The target is a CopG family ribbon-helix-helix protein from Brevundimonas.

Target sequence: MSKSATMSLRLTHELKEKLGQLARETDRTPSAIAQQGLSEYVDQRLWMLSEIDKSIEDFKEGRTVPHTEAVARIHATIARYEKVDP

Starting binder, a minibinder of 71 residues: MSKEEEKEFQKKVKETIKLAKKLIKKVKDPKKKKFLQDFLELVKEQVKKTKSLEQANSIFLGFLNKAEELQ

Backbone model:
């Protein structure tokens, strides 16, 4: 058990009941569902922060654009979404 | 940085955030939309820590690259 740790969480009554319902409907323990949900949330947020760190590293290495170019690229991306998702 | 330069920096950052929100409004897939909303909130927090428009632009471009990949 060198890798396990414990912590206590106080949940709203509503969340606790929803967690219990999901556990029953999926034949899983509430603890397993909570650990999976927390792991997914934390991993995604850490990935997002890592991507931001890569962008900061690009800036530090001189891979930058002027503000007007950044704005132009946002507008182009918006237009691409309009073409694909009319 | 003068007071006018800092206000112009903040104005440009706010305008860029507004455009990013407009982009997210165009995303139809609710899962992709939620992902980008969450990502933008972290971008906003990191941009607050910077005093450089070029650094803020690099962070916003990272967000844009991911938005394009999801398209």
């Amino acid at each position: 058990m060198s890798k396990s740790a414990t912590m206590s969480l106080r949940l709203t009554h509503e969340l606790k009941e929803k967690l219990g319902q999901l556990a029953r409907e999926t034949d899983r323990t509430p603890s397993a569902i909570a650990q999976q949900g927390l792991s997914e949330y934390v991993d995604q947020r850490l990935w997002m922060l890592s991507e931001i760190d890569k962008s900061i590293e690009d800036f530090k290495e001189g891979r930058t654009v002027p503000h007007t170019e950044a704005v132009a690229r946002i507008h182009a991306t918006i237009a691409r979404y309009e073409k694909v998702d009319p | 940085m003068s007071k006018e330069e800092e206000k112009e920096f903040q104005k440009k950052v706010k305008e860029t955030i507004k455009l990013a929100k407009k982009l997210i409004k165009k995303v139809k897939d609710p899962k992709k939309k939620k992902f980008l909303q969450d990502f933008l909130e972290l971008v906003k927090e990191q941009v607050k820590k910077t005093k450089s428009l070029e650094q803020a632009n690099s962070i916003f471009l990272g967000f844009l690259n991911k938005a394009e990949e999801l398209q």

The structures below, and every effect on binding, are a structure prediction model's reasonable guesses; none of it was measured.

## Step 1: Q55E

The first substitution changed Q55, in the binder's third helix, to glutamate. The glutamine lay against the target's F59. The target was predicted to associate with the Q55E variant more readily than with the starting design, so E55 was carried forward. E55 rested on the same F59, with no new partner. The substitution added a negative charge at nearly constant size, but the contacts do not show why that should help.

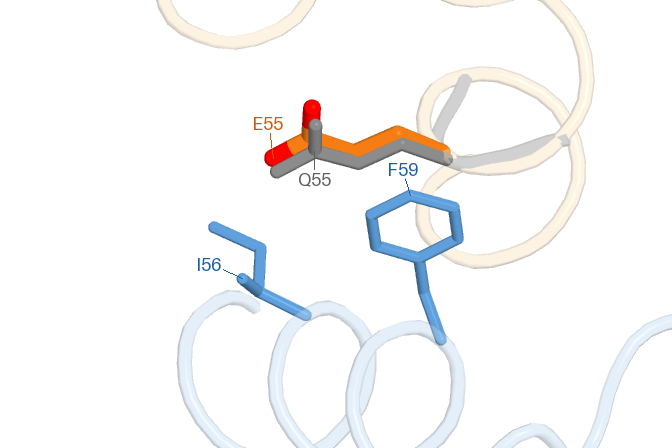
Close-up of Q55E, with the old side chain in gray, the new one in orange and the target's I56 and F59 in blue. Dashes in these pictures mark polar contacts in a single prediction; the text goes by what most predictions agree on, which may be fewer bonds.

## Step 2: F39L + I59S

This step changed two nonpolar binder residues. F39, in the second helix, sat against the target's M48 and I52; I59, in the third, touched I52 and I56. Predicted affinity after F39L + I59S stood far below that of the best design so far, which was kept. L39 still reached M48 and I52, but S59 had only a marginal contact with I56. S58 also lost its backbone hydrogen bond to the target's S55, while G62's backbone gained one. The likely cause is lost nonpolar surface, from a missing ring, a small polar serine or both; the pair cannot be separated.

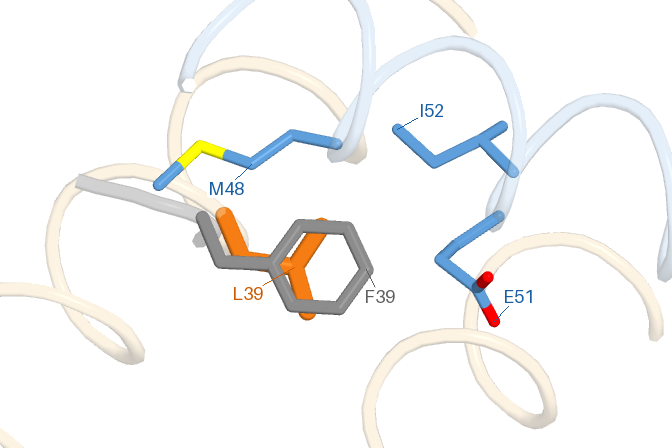
Close-up of F39L beside the target's M48, E51 and I52.

## Step 3: L19Y + A67K

L19, in the binder's first helix, touched the target's I74 and H75. A67, near the end of the third helix, made a backbone hydrogen bond to Y81. Following L19Y + A67K, the complex with the target was predicted to be far less stable, and both substitutions were dropped. Y19 lay against V71 and H75 but lost I74. K67 touched R80 and Y81, placing two positive charges close together, and the salt bridge from the binder's K26 to the target's E82 disappeared. Repulsion at R80 and a poorer fit for the bulkier tyrosine are both plausible, with no way to divide the blame.

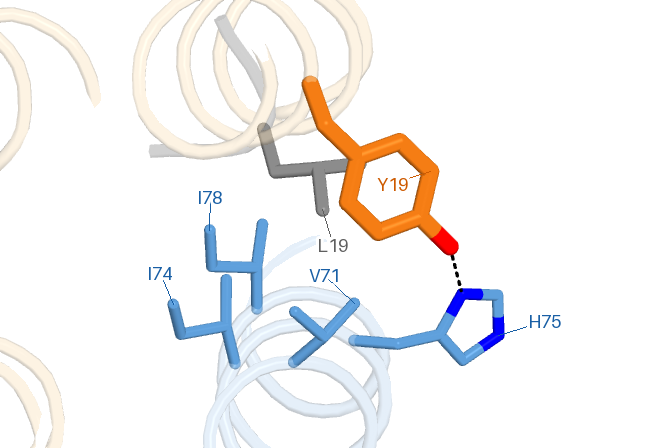
Close-up of L19Y beside the target's V71, I74, H75 and I78.

## Step 4: D38N

D38 sits in the binder's second helix, where it touched the target's M48 in the best design so far. The substitution to asparagine removed its negative charge and barely altered its size. The D38N variant was predicted to associate with the target about as readily as the best design so far, which stayed in place. N38 kept the M48 contact. Elsewhere, the binder's K66 formed a salt bridge with the target's E51, and S58 lost its backbone hydrogen bond to S55. The retained contact suggests that the charge at 38 added little.

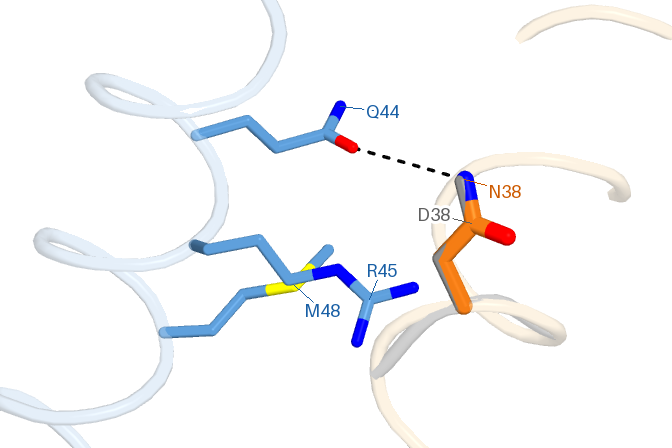
Close-up of D38N beside the target's Q44, R45 and M48.

## Step 5: S58N + E68V

Both positions are in the binder's third helix. S58 made a backbone hydrogen bond to the target's S55. E68 touched T77, hydrogen-bonded to it and formed a salt bridge with R80. Predicted affinity after S58N + E68V stood roughly level with that of the best design so far, so neither was adopted. N58 kept the backbone bond, touched F59 and added a side-chain hydrogen bond to the backbone of R63. V68 kept only its contact with T77. New polar contacts at 58 may have offset those lost at 68, but the paired test cannot show it.

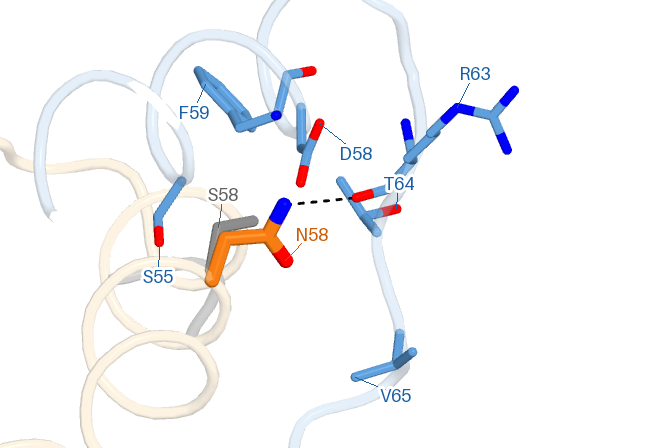
Close-up of S58N beside the target's S55, D58, F59, R63, T64 and V65.

## Step 6: E68A

Here E68 was changed alone. As before, it offered the target a hydrogen bond and contact at T77 and a salt bridge at R80. Following E68A, the complex with the target was predicted to be about equally stable, and the best design so far was retained. A68 had only slight contact with T77 and R80, its short side chain being unable to form either polar interaction. The backbone of the binder's Q71 gained a hydrogen bond to Y81. The glutamate's polar contacts therefore seem to add little net benefit, perhaps because pulling charged groups out of water has its own cost.

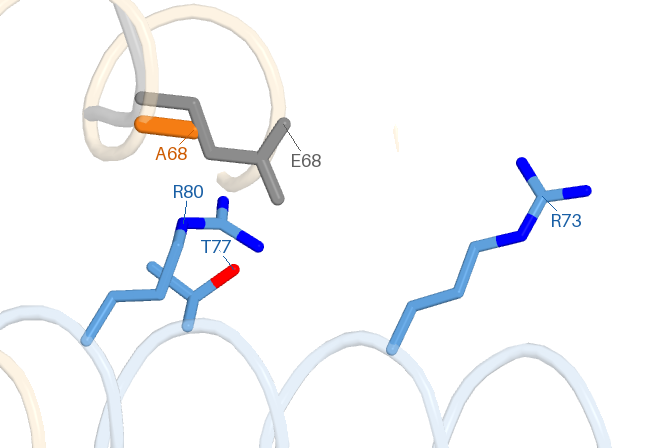
Close-up of E68A beside the target's R73, T77 and R80.

## Step 7: L19I + E55Q

This step returned to L19, which touched the target's I74 and H75, and reversed E55, which lay against F59, to glutamine. The target was predicted to associate with the L19I + E55Q variant far less readily than with the best design so far, and L19 and E55 both stayed. I19 kept I74 and H75 and even reached V71, while Q55 still touched F59. The contacts therefore do not explain the large loss. Isoleucine has a different shape from leucine despite equal size, and glutamine lacks glutamate's charge; either change could matter.

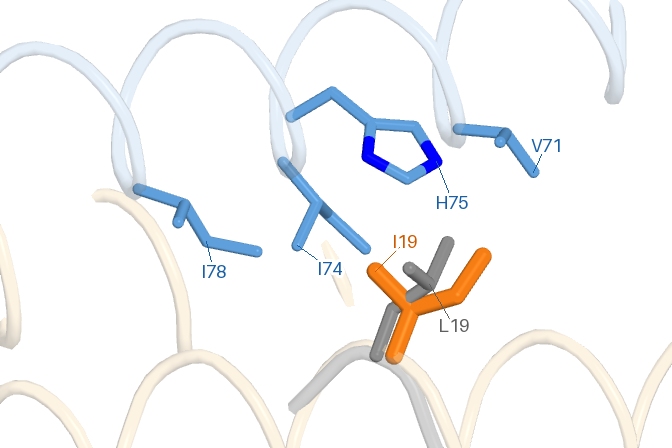
Close-up of L19I beside the target's V71, I74, H75 and I78.

## Step 8: F39I + E55D

F39 again lay against the target's M48 and I52, and E55 against F59. The substitutions gave one a branched nonpolar side chain without a ring and the other a shorter acid. Predicted affinity after F39I + E55D stood far below that of the best design so far, which was unchanged. The model gave no dependable placement for this variant, so its new contacts cannot be described. Loss of the aromatic ring at 39 is a reasonable suspect, but the shortened acid at 55 was tested alongside it.

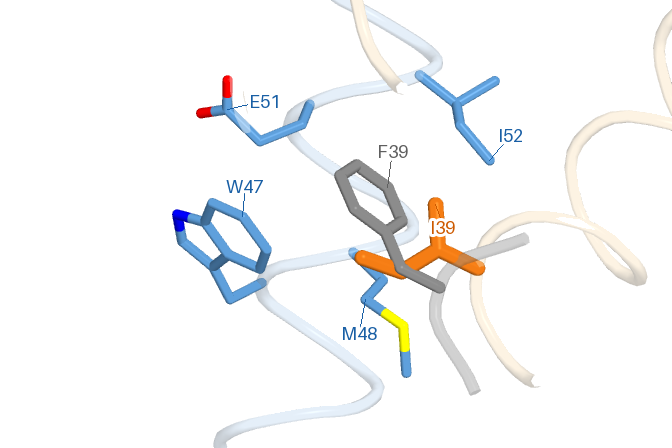
Close-up of F39I beside the target's W47, M48, E51 and I52.

## Step 9: D38N + E68A

Two substitutions tried earlier were now combined. D38 touched the target's M48; E68 touched and hydrogen-bonded to T77 and formed a salt bridge with R80. Following D38N + E68A, the complex with the target was predicted to be about equally stable, so the best design so far stood. N38 still met M48, while A68 kept only a faint contact with R80. Removing both acids at once had no clear predicted cost, which suggests that neither charge was essential in this setting.

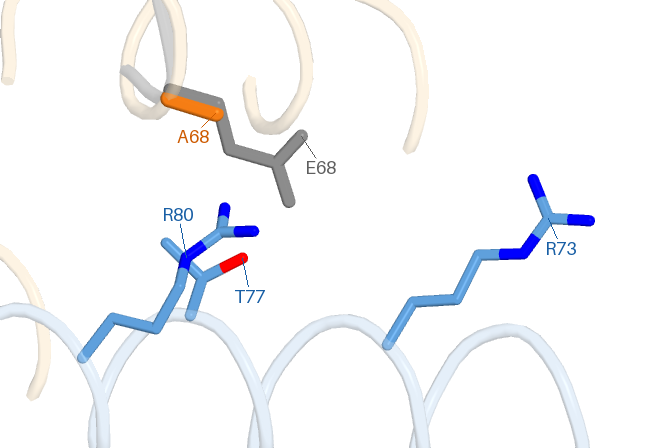
Close-up of E68A, from the D38N + E68A variant, beside the target's R73, T77 and R80.

## Step 10: A67S

A67 made its backbone hydrogen bond to the target's Y81 from the third helix. Serine is only slightly larger, but polar. The A67S variant was predicted to associate with the target about as readily as the best design so far, and A67 was kept. S67 had just a slight contact with Y81, without the backbone bond. The binder's Q71 gained a hydrogen bond to Y81, and K66 a salt bridge with E51, while L19 lost I74 and D38 lost M48. The small side chain was evidently tolerated, and the new polar contacts may have balanced the losses.

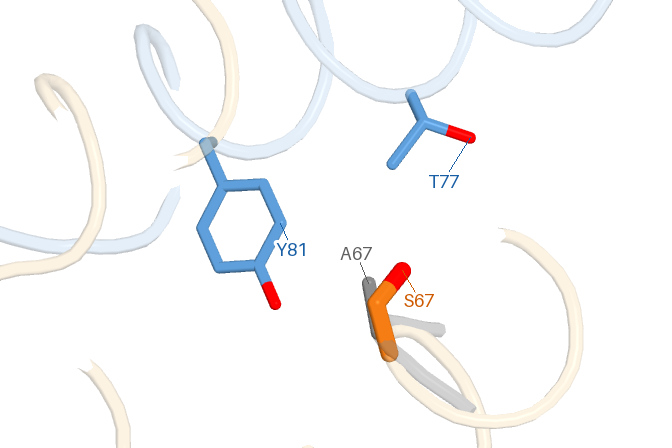
Close-up of A67S beside the target's T77 and Y81.

## Step 11: Q46R + E54K

Q46, in the binder's second helix, touched the target's I52. E54, in the third, lay against F59. Both substitutions brought in long, positively charged side chains. Predicted affinity after Q46R + E54K stood above that of the best design so far, and both were carried forward. R46 touched I56 as well as I52, and K54 reached T64 as well as F59. The binder's K66 also gained a salt bridge with E51, though S58 lost its backbone bond to S55. The wider reach of the longer side chains may have helped, but the credit belongs to the pair.

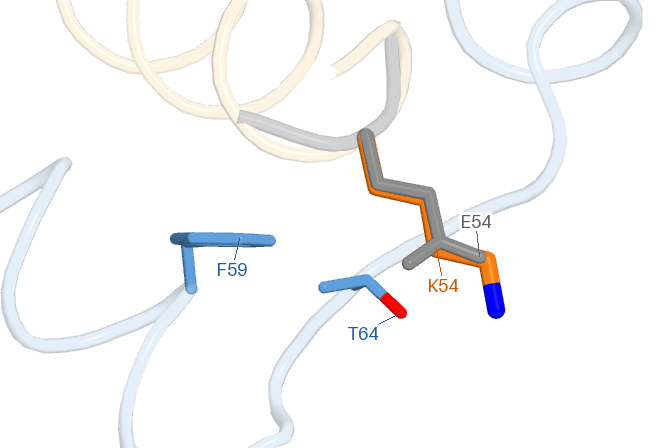
Close-up of E54K beside the target's F59 and T64.

## Step 12: L64N + K66T

L64, in the third helix, touched the target's R73, I74 and T77. Nearby K66 lay against W47 and E51 and formed a salt bridge with E51. Following L64N + K66T, the complex with the target was predicted to be more stable, and the pair joined the best design so far. N64 kept I74 and T77, adding side-chain hydrogen bonds to T77 and to the backbone of R73. T66 kept W47 but gave up the salt bridge. L19 also gained contacts with V71 and I78. The new hydrogen bonds at 64 are a likely contributor, though the two substitutions were not separated.

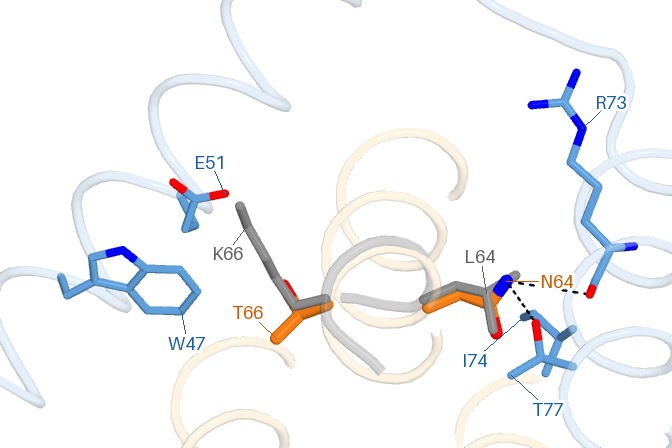
Close-up of L64N and K66T beside the target's W47, E51, R73, I74 and T77.

## Step 13: S52Y

S52, in the loop before the third helix, touched the target's F59. Tyrosine offered a large aromatic ring in its place. The S52Y variant was predicted to associate with the target about as readily as the best design so far, and S52 remained. Y52 still met F59 and gained no other partner. Nearby, S58 touched S55 but lost its side-chain hydrogen bond to that residue's backbone. The extra aromatic surface apparently brought little, perhaps because it reached nothing new.

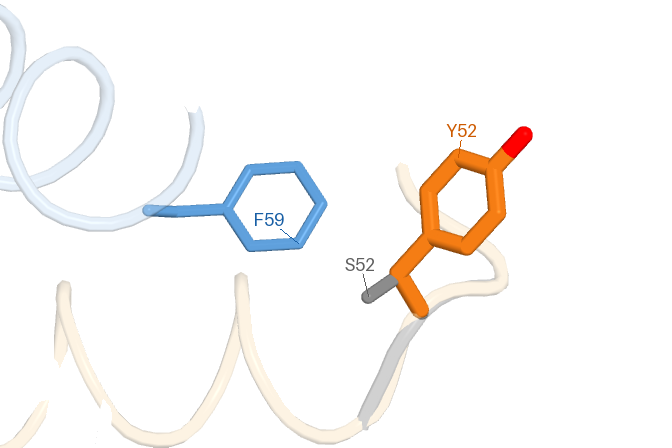
Close-up of S52Y beside the target's F59.

## Step 14: N64Y + T66I

N64 touched the target's I74 and T77 and hydrogen-bonded to T77 and the backbone of R73; T66 lay against W47. Both were replaced by larger, less polar side chains. Predicted affinity after N64Y + T66I stood below that of the best design so far, so N64 and T66 were kept. Y64 touched I74, T77 and I78, but neither hydrogen bond remained. I66 still met W47. L19 lost V71, and K22 lost I78. The missing hydrogen bonds at 64 offer a likely reason, though I66 may have contributed.

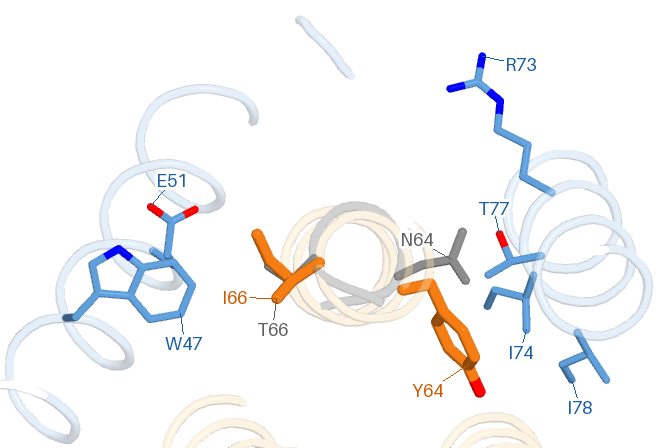
Close-up of N64Y and T66I beside the target's W47, E51, R73, I74, T77 and I78.

## Step 15: K28R + F39Y

K28, in the loop after the first helix, touched the target's D85 and formed a salt bridge with it. F39 lay against M48 and I52. Following K28R + F39Y, the complex with the target was predicted to be about equally stable, and neither substitution was adopted. R28 preserved the salt bridge, as its positive charge would allow. Y39 kept M48 and I52 and added W47. Each substitution conserved the main character of the old residue, charge at 28 and an aromatic ring at 39, which probably explains the small effect.

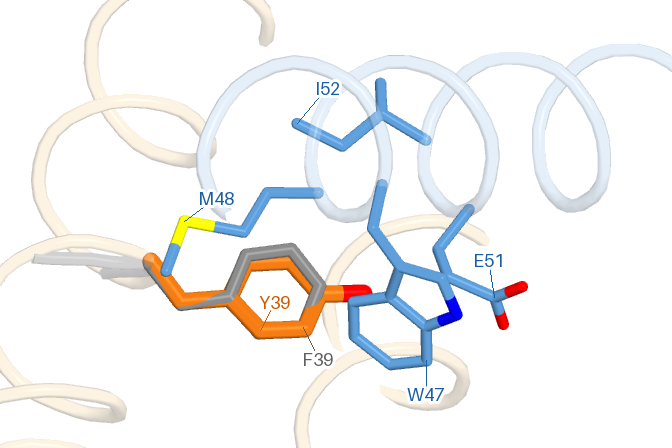
Close-up of F39Y beside the target's W47, M48, E51 and I52.

## Step 16: T16I + R46Q

T16, in the first helix, had only slight contact with the target's H67, V71 and I74. R46 touched I52 and I56. The T16I + R46Q variant was predicted to associate with the target about as readily as the best design so far, which did not change. I16 made fuller contact with H67 and I74, but L19 lost I74 and I78. Q46 kept both isoleucines without arginine's charge. The nonpolar gain at 16 may simply have been offset by the loss at 19.

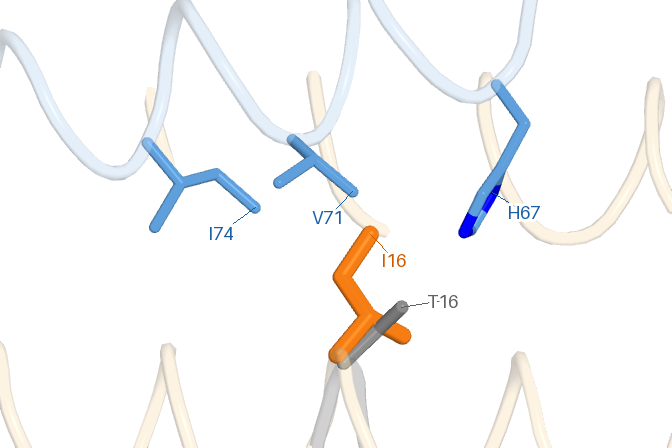
Close-up of T16I beside the target's H67, V71 and I74.

## Step 17: I59L

I59, in the third helix, touched the target's I56. Leucine has the same size and nonpolar character but a different shape. Predicted affinity after I59L stood about level with that of the best design so far, so I59 was kept. L59 shifted its contact to I52 and S55. F39 gained E51, while D38 lost R45, including a salt bridge. Keeping a nonpolar side chain of equal size probably limited the effect.

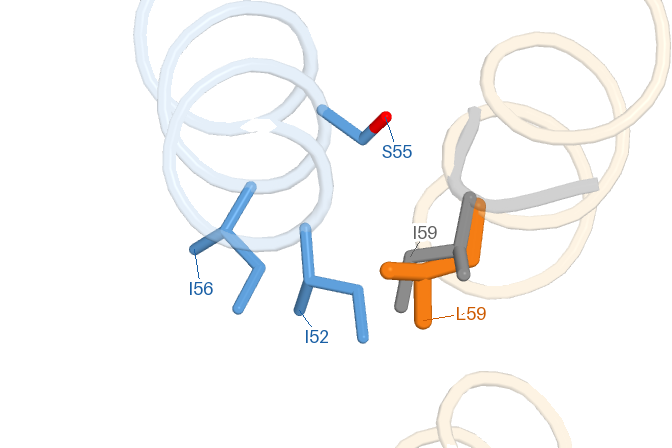
Close-up of I59L beside the target's I52, S55 and I56.

## The best design

The best design overall was the one reached at step 12, carrying Q55E + Q46R + E54K + L64N + K66T. It was predicted to bind far better than the starting design.

Final binder sequence: MSKEEEKEFQKKVKETIKLAKKLIKKVKDPKKKKFLQDFLELVKERVKKTKSLKEANSIFLGFNNTAEELQ

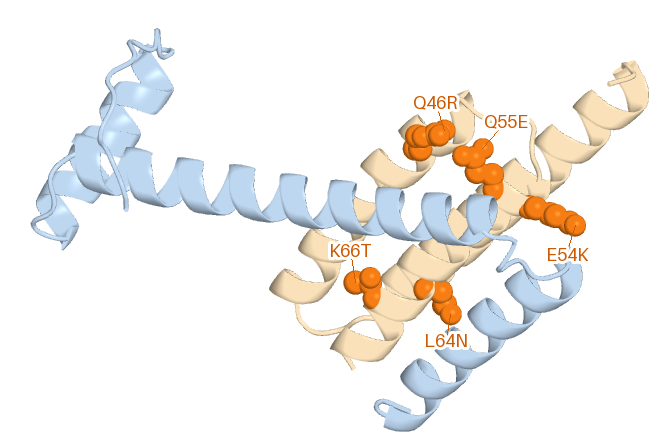
The whole final complex, with the target in pale blue, the binder in pale orange and the side chains that differ from the start as orange spheres.

## What this target wants from a binder

The predictions favor a nonpolar core. Position 39 meets the target's M48 and I52 and appears to want an aromatic ring: tyrosine held level, while leucine and isoleucine each appeared in much weaker pairs. Leucine is the safest choice at 19, facing I74 and H75, although both alternatives were tested with a second substitution. At 59, isoleucine and leucine both served; serine is best avoided, with the caution that it was tried only alongside F39L.

Around that core, the predictions favor selective polarity. Asparagine at 64 can hydrogen-bond to T77 and the backbone of R73, and the pairs containing it did better than those with leucine or tyrosine there. Glutamate at 55 improved on glutamine when changed alone, for reasons the contacts leave open. Lysine at 54 and arginine at 46 arrived together in a better design, but glutamine at 46 later held level alongside T16I, so arginine is not clearly required. At 28, a positive charge suits D85, and either lysine or arginine can supply it.

Position 67 should stay small, since serine was tolerated and lysine came with a large loss near R80. Positions 38 and 68 are forgiving: losing their negative charges made little predicted difference. Extra bulk is no reliable gain either, as tyrosine at 52 showed.